Our target was the bacterial hydrogenase maturation nickel metallochaperone HypA: MHESAMMKNLVRQIDDVATREGAKSVVSISVWLGALSHFTPEHFVEHFREDAKGSLAEGAEVKFEVSNDTQDPKAQDAVLVAVEVSED

And we started from this 85-residue minibinder: NYLPIVIHRLRIKLKNGTIIIKYPYGEYPVEDEEEAKKIAEEAAKEAIKIAKEIAKKLKVPVVVIVIIKNGNKITKKIYFIPANQ

The site combined a strand of the target, running from Leu80 to Ser86, with a helix carrying Val17, Arg20 and Glu21. The binder laid its fourth strand alongside, and Ile74, Lys76, Ile78 and Phe80 made backbone hydrogen bonds to target Glu87, Val85, Val83 and Val81, respectively. At one end, Ile78 and Phe80 met hydrophobic side chains. Toward the other, Lys76 formed salt bridges with target Glu21 and Glu87.

Every structure and binding outcome I'll describe was computed, and none was measured. I'll label the target's residues as such; all others belong to the binder.

The first candidate was His8Ile + Val63Glu, and its predicted hold on the target was stronger than the starting design's. Val63, on the third strand, had made no lasting contact, whereas glutamate formed a salt bridge with target Arg20, despite lying near the acidic target Glu21. Arg11 also gained a salt bridge to that glutamate. Position 8, on the first strand, stayed out of contact. The new charge pairs offered a plausible explanation, though neither mutation was tested alone. This became the running best.

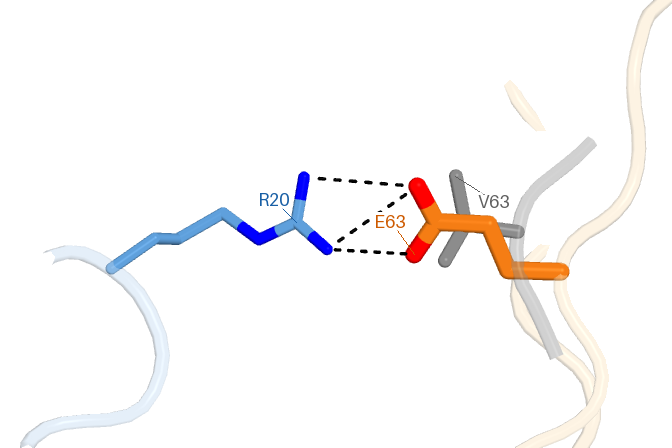
Val63Glu beside target Arg20, with the old side chain in gray, the new one in orange and the target in blue. The close-ups each come from a single predicted structure, whose polar contacts are dashed; a bond that most other predictions lack is treated as absent in the text.

Next came Lys13Asp + Ile74Thr, which seemed to help predicted binding. Lys13, on the first strand, had sat near target Arg20, and aspartate removed that meeting of positive charges without making a steady contact itself. Thr74 kept isoleucine's contacts with target Glu87 and added a backbone hydrogen bond to target Asp88. Meanwhile, Arg9 replaced Arg11 in pairing with target Glu21. Less repulsion or a better match to the acidic loop could have helped, and both mutations were carried forward.

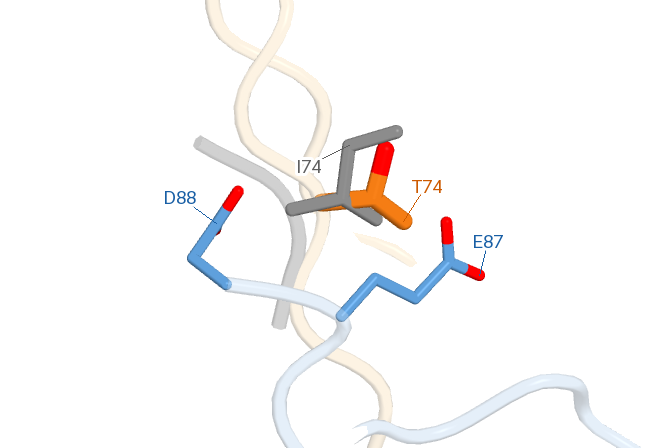
Ile74Thr with target Glu87 and Asp88.

With Glu63Val + Thr74Ile, the prediction was a poorer binder than the running best. Restoring these two starting residues removed the salt bridge to target Arg20 and the hydrogen bond to target Asp88. That suggested at least one of those polar contacts was useful, and the running best stood.

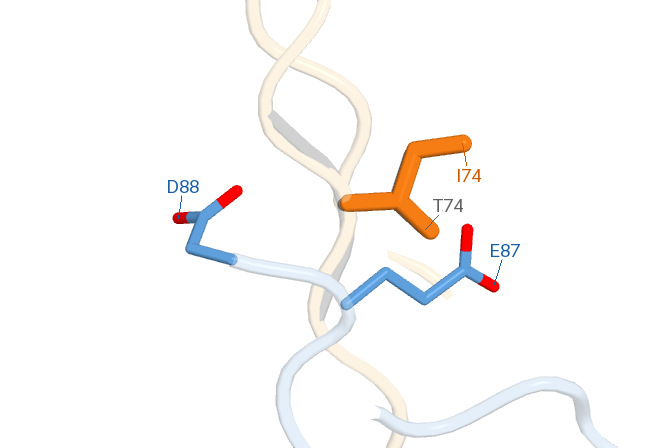
Thr74Ile with target Glu87 and Asp88.

In the Glu63Leu + Lys77Phe variant, the modelled hold was weaker. Leucine only grazed target Val17 and Arg20 and could not form a salt bridge. Phe77 rested against target Glu84, as lysine had, and removed a positive charge from beside target Lys63. Any relief there apparently failed to cover the losses, and neither mutation was kept.

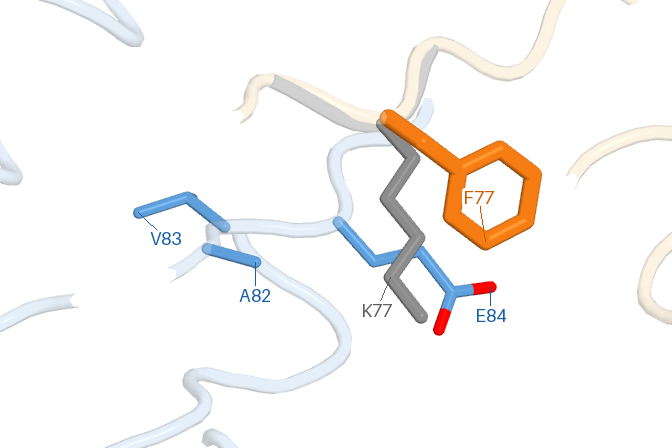
Lys77Phe with target Ala82, Val83 and Glu84.

Lys77Arg + Ile78Met seemed to hurt computed binding and was set aside. Yet Arg77 gained a salt bridge to target Glu84 and a hydrogen bond to target Ser30, while staying near target Lys63. Met78 kept isoleucine's contacts and also leaned on target Val83. So the contacts did not explain the result. One possibility was that flexible methionine supported the strand less well than beta-branched isoleucine.

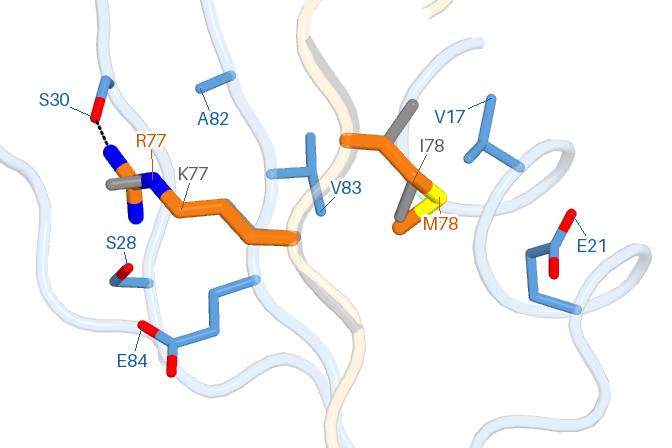
Lys77Arg + Ile78Met with target residues including Val17, Ser30, Val83 and Glu84.

Lys73Arg + Phe80Val was predicted to be a far poorer binder than the running best, and was dropped. Position 73 lay against target Asp88 either way. The Phe80 ring, however, had spanned target Val17, Leu80, Ala82 and Val83, and of these valine reached only the leucine. The backbone hydrogen bond survived, so the likely problem was a side chain too small to cover the hydrophobic patch.

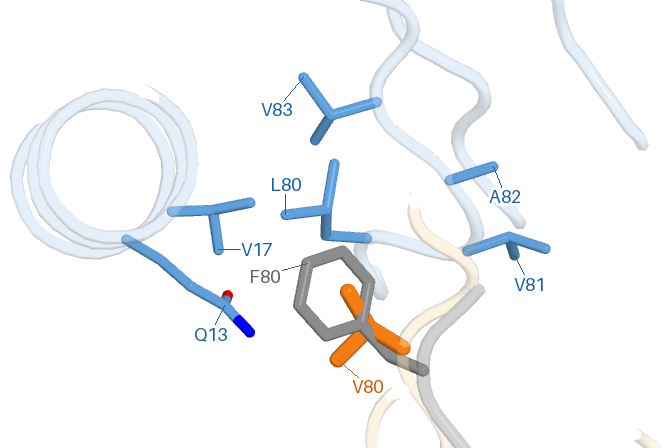
Phe80Val with target Gln13, Val17 and Leu80 through Val83.

For Phe80Ile + Pro82Phe, the expected hold was weaker. Ile80 touched target Leu80 and Val81 but lost the ring's reach to target Val17, Ala82 and Val83. In the following loop, Pro82 had just brushed target Lys74, and Phe82 settled against target Val79. A ring there apparently could not replace one at position 80, and neither change stayed.

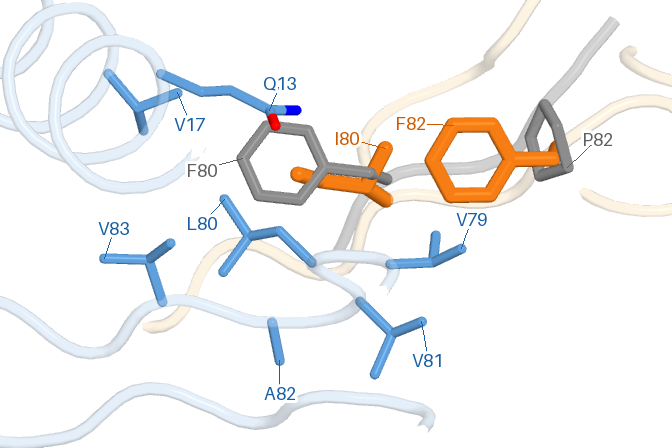
Phe80Ile + Pro82Phe with target Gln13, Val17 and Val79 through Val83.

Lys76Tyr + Phe80His seemed to hurt predicted binding badly and was discarded. Tyrosine hydrogen-bonded to target Glu21 but lost lysine's salt bridges, and its backbone partner moved from target Val85 to Val83. His80 left the ring's hydrophobic patch for target Val79 and the backbone of target Leu80. The whole pose had shifted: Asn72 paired with target Glu87 in place of Thr74, and Glu63 lost its salt bridge. Either mutation might have made the strand slip.

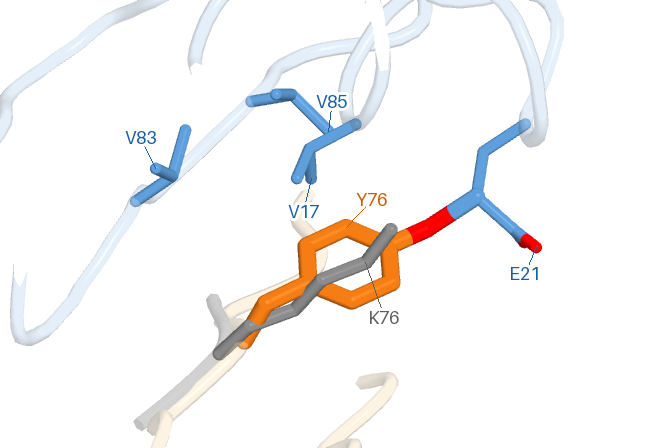
Lys76Tyr with target Val17, Glu21, Val83 and Val85, the old binder laid onto the new pose.

Putting Lys73Glu + Phe80His in the binder gave much poorer computed binding than the running best, which stayed in place. Glu73 still lay against target Asp88. His80 held the backbone bond to target Val81 but none of phenylalanine's packing. Histidine's smaller, more polar ring was probably a poor match for this greasy surface.

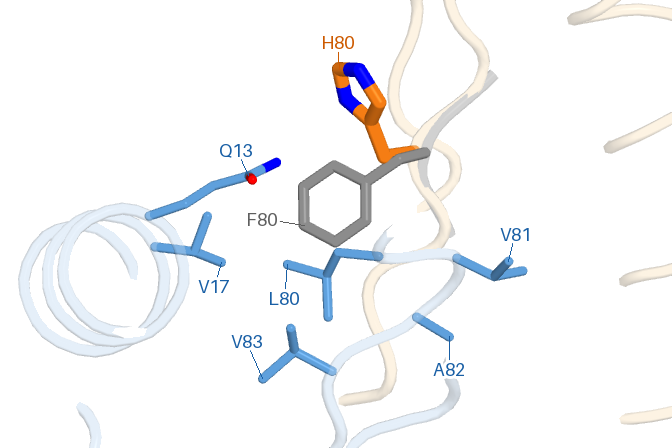
Phe80His with target Gln13, Val17 and Leu80 through Val83.

In the Arg11Gln + Phe80Leu variant, the predicted hold was weaker, so it was not kept. Arg11 had rested against target Arg20 despite their like charges, and glutamine hardly reached it. Leucine at position 80 retained target Leu80 and Ala82 but lost target Val17 and Val83. That partial coverage might explain a milder setback than with histidine, though the accompanying mutations differed.

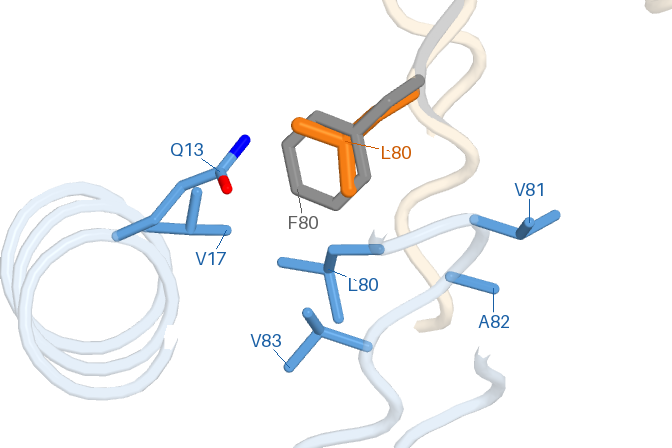
Phe80Leu with target Gln13, Val17 and Leu80 through Val83.

Phe80Asp + Pro82Lys appeared to damage modelled binding severely and went no further. Aspartate kept only the backbone bond to target Val81, and Lys82 found no stable partner. Elsewhere, Arg9 lost target Glu21 and Ile78 lost target Val85. A short, charged side chain facing a hydrophobic patch was the likeliest cost.

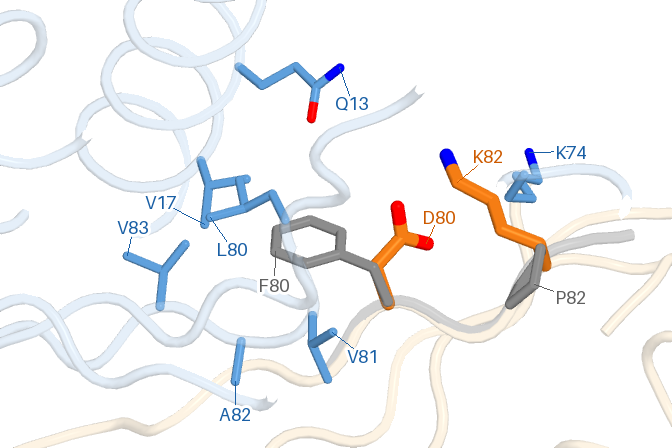
Phe80Asp + Pro82Lys with target Gln13, Val17, Lys74 and Leu80 through Val83.

Lys77Leu + Phe80His was expected to bind far more poorly than the running best, and was also dropped. Leu77 stayed against target Glu84 and shed the charge near target Lys63, although Lys37 now approached that lysine and paired with target Glu84. His80 again kept only its backbone bond, pointing to lost packing as the probable cause.

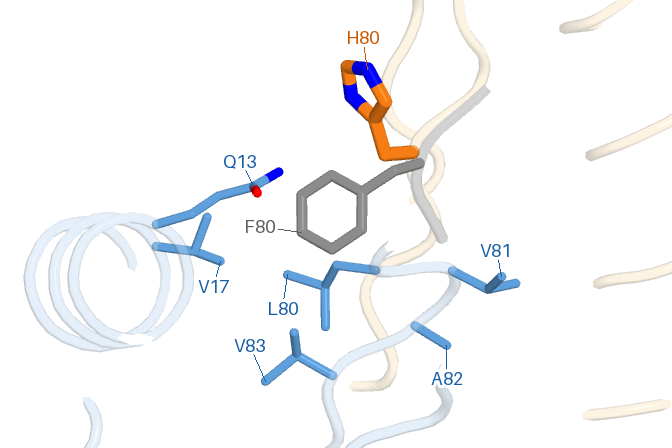
Phe80His beside target Gln13, Val17 and Leu80 through Val83.

With Ile65Leu + Tyr79Val, the computed hold was weaker, and the running best remained. Position 65, on the third strand, only skimmed target Arg20 and Glu21 before and after. Tyr79 had lain against target Ala82, which the shorter valine scarcely reached. Thr75 and Lys77 lost their packing too, and Arg9 its salt bridge, suggesting a loosening beyond the mutated sites.

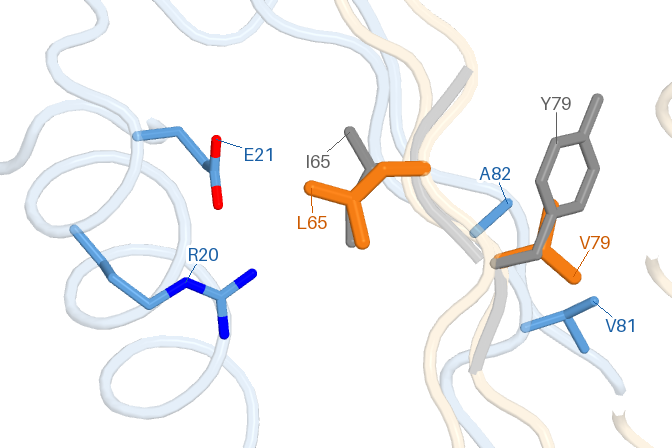
Ile65Leu + Tyr79Val with target Arg20, Glu21, Val81 and Ala82.

Arg9Met + Lys76Val seemed to hurt predicted binding greatly and was set aside. Met9 lost the salt bridge to target Glu21. Val76 touched target Val17 and Glu21, but gave up lysine's salt bridges and switched backbone partner from target Val85 to Val83, as tyrosine had. I read this as a hint that positive charge facing those glutamates helped keep the strands in register.

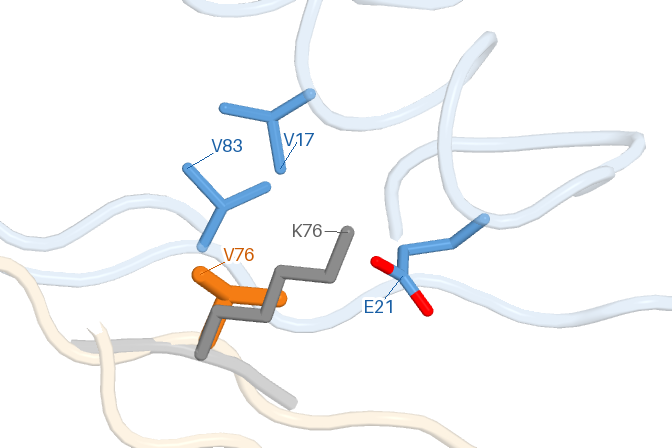
Lys76Val with target Val17, Glu21 and Val83, the old binder laid onto the new pose.

Ile65Glu + Phe80Glu came out as a far poorer predicted binder than the running best. Glu65 put a negative charge near target Glu21, whose salt bridge with Arg9 disappeared. Glu80 kept the backbone bond but lost all of the ring's packing. Repulsion and lost hydrophobic contact could both have contributed, and neither mutation stayed.

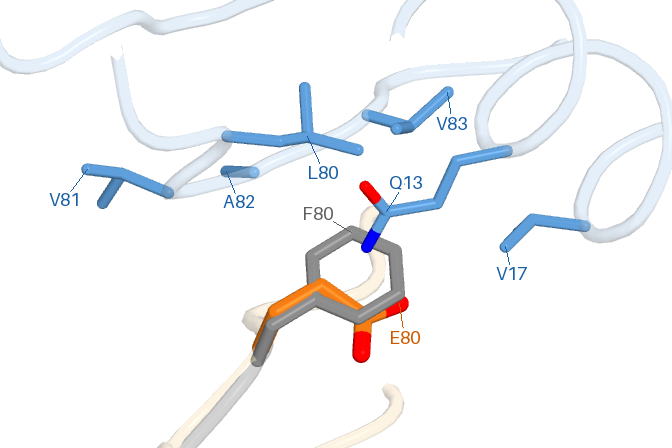
Phe80Glu with target Gln13, Val17 and Leu80 through Val83.

In the Arg11Pro + Lys73Thr variant, the modelled hold was much weaker, so it was discarded. Thr73 still met target Asp88, while Pro11 lost contact with target Arg20 and Ile78 with target Val85. Those changes looked modest for so large a drop. Proline lacks the backbone hydrogen that strands use for pairing, so it may have disturbed the binder's own sheet.

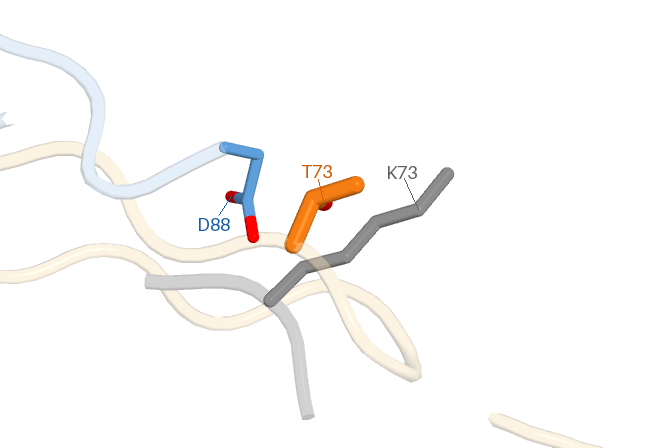
Lys73Thr with target Asp88.

Pro4Ile + Glu27Arg seemed to help predicted binding and became the running best. Neither position, on the first and second strands respectively, had a lasting target contact before or after, so the contacts offered no explanation. Replacing proline with strand-friendly isoleucine might have steadied the sheet, or the charge reversal might have suited an acidic site, but both ideas remained conjecture.

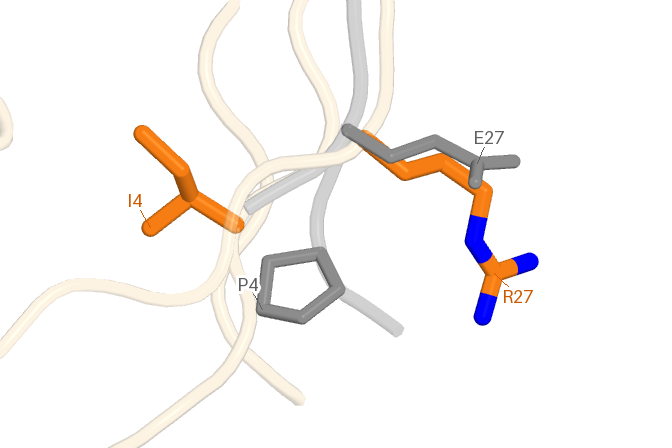
Pro4Ile + Glu27Arg, with no target residue close enough to be drawn.

Glu63Arg + Ile65Val was predicted to be a poorer binder than this new running best, and was not kept. Arginine turned the salt bridge with target Arg20 into a meeting of like charges, while Val65 stayed at the fringe of target Glu21. Together with the valine and leucine variants at position 63, this supported a preference for an acid there.

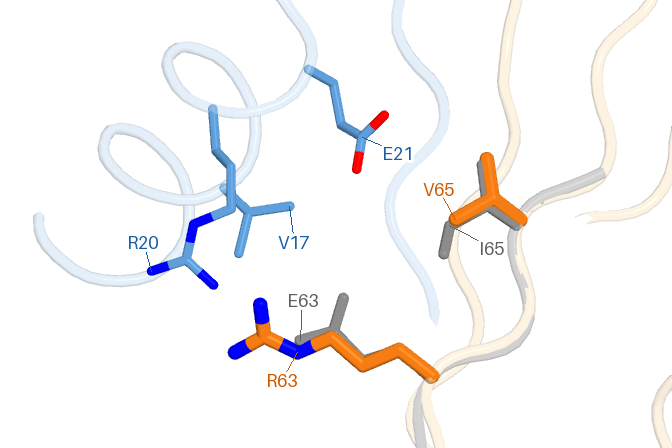
Glu63Arg + Ile65Val with target Val17, Arg20 and Glu21.

For Asn72Gln + Thr75Val, the expected hold was essentially unchanged. In its loop, position 72 only brushed target Asp88 either way, while position 75 traded contact with target Ser86 for target Glu84. These conservative swaps appeared to be tolerated, but the running best stayed as it was.

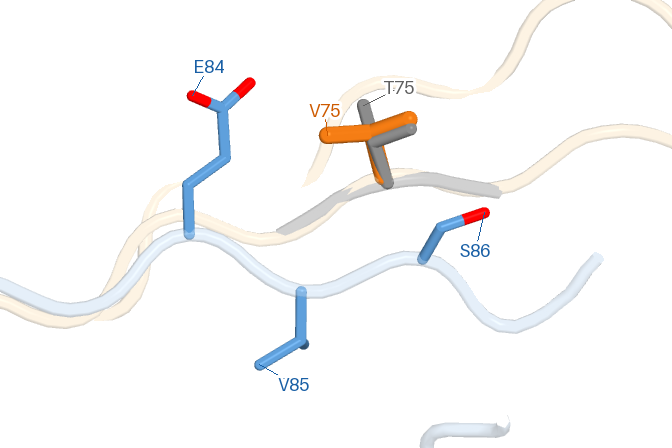
Thr75Val with target Glu84, Val85 and Ser86.

The overall best therefore carried Pro4Ile + His8Ile + Lys13Asp + Glu27Arg + Val63Glu + Ile74Thr. It was predicted to bind far better than the starting design, with a confidently modelled interface.

This was its sequence: NYLIIVIIRLRIDLKNGTIIIKYPYGRYPVEDEEEAKKIAEEAAKEAIKIAKEIAKKLKVPVEVIVIIKNGNKTTKKIYFIPANQ

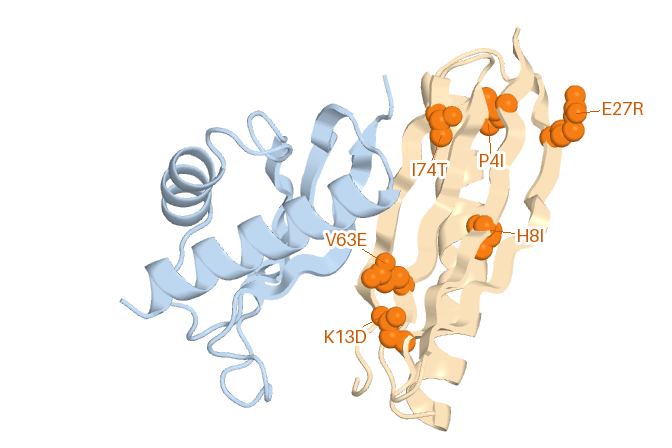
The final complex, with the target in pale blue, the binder in pale orange and side chains that differ from the start as orange spheres.

So what did this target want? The predictions favored a binder strand paired along target Val81 to Glu87, with a large hydrophobic ring at position 80. Every candidate that replaced Phe80 fared worse, although each carried a second mutation, and those with valine, histidine or an acid fell furthest. Beside it, the predictions favored keeping Ile78 against target Val17 and Val85, and the bulky Tyr79 against target Ala82.

Around that core, they favored complementary charges: Lys76 between target Glu21 and Glu87, Arg9 toward target Glu21, and Glu63 toward target Arg20. Polar Thr74 by the acidic loop and removal of the positive charge at position 13 came as a favorable pair, as did Ile4 and Arg27 away from the interface.

On these predictions, the things to avoid were a smaller or polar residue at 80, loss of the lysine at 76, a neutral or positive residue at 63, and probably an acid at 65 or a proline in the first strand.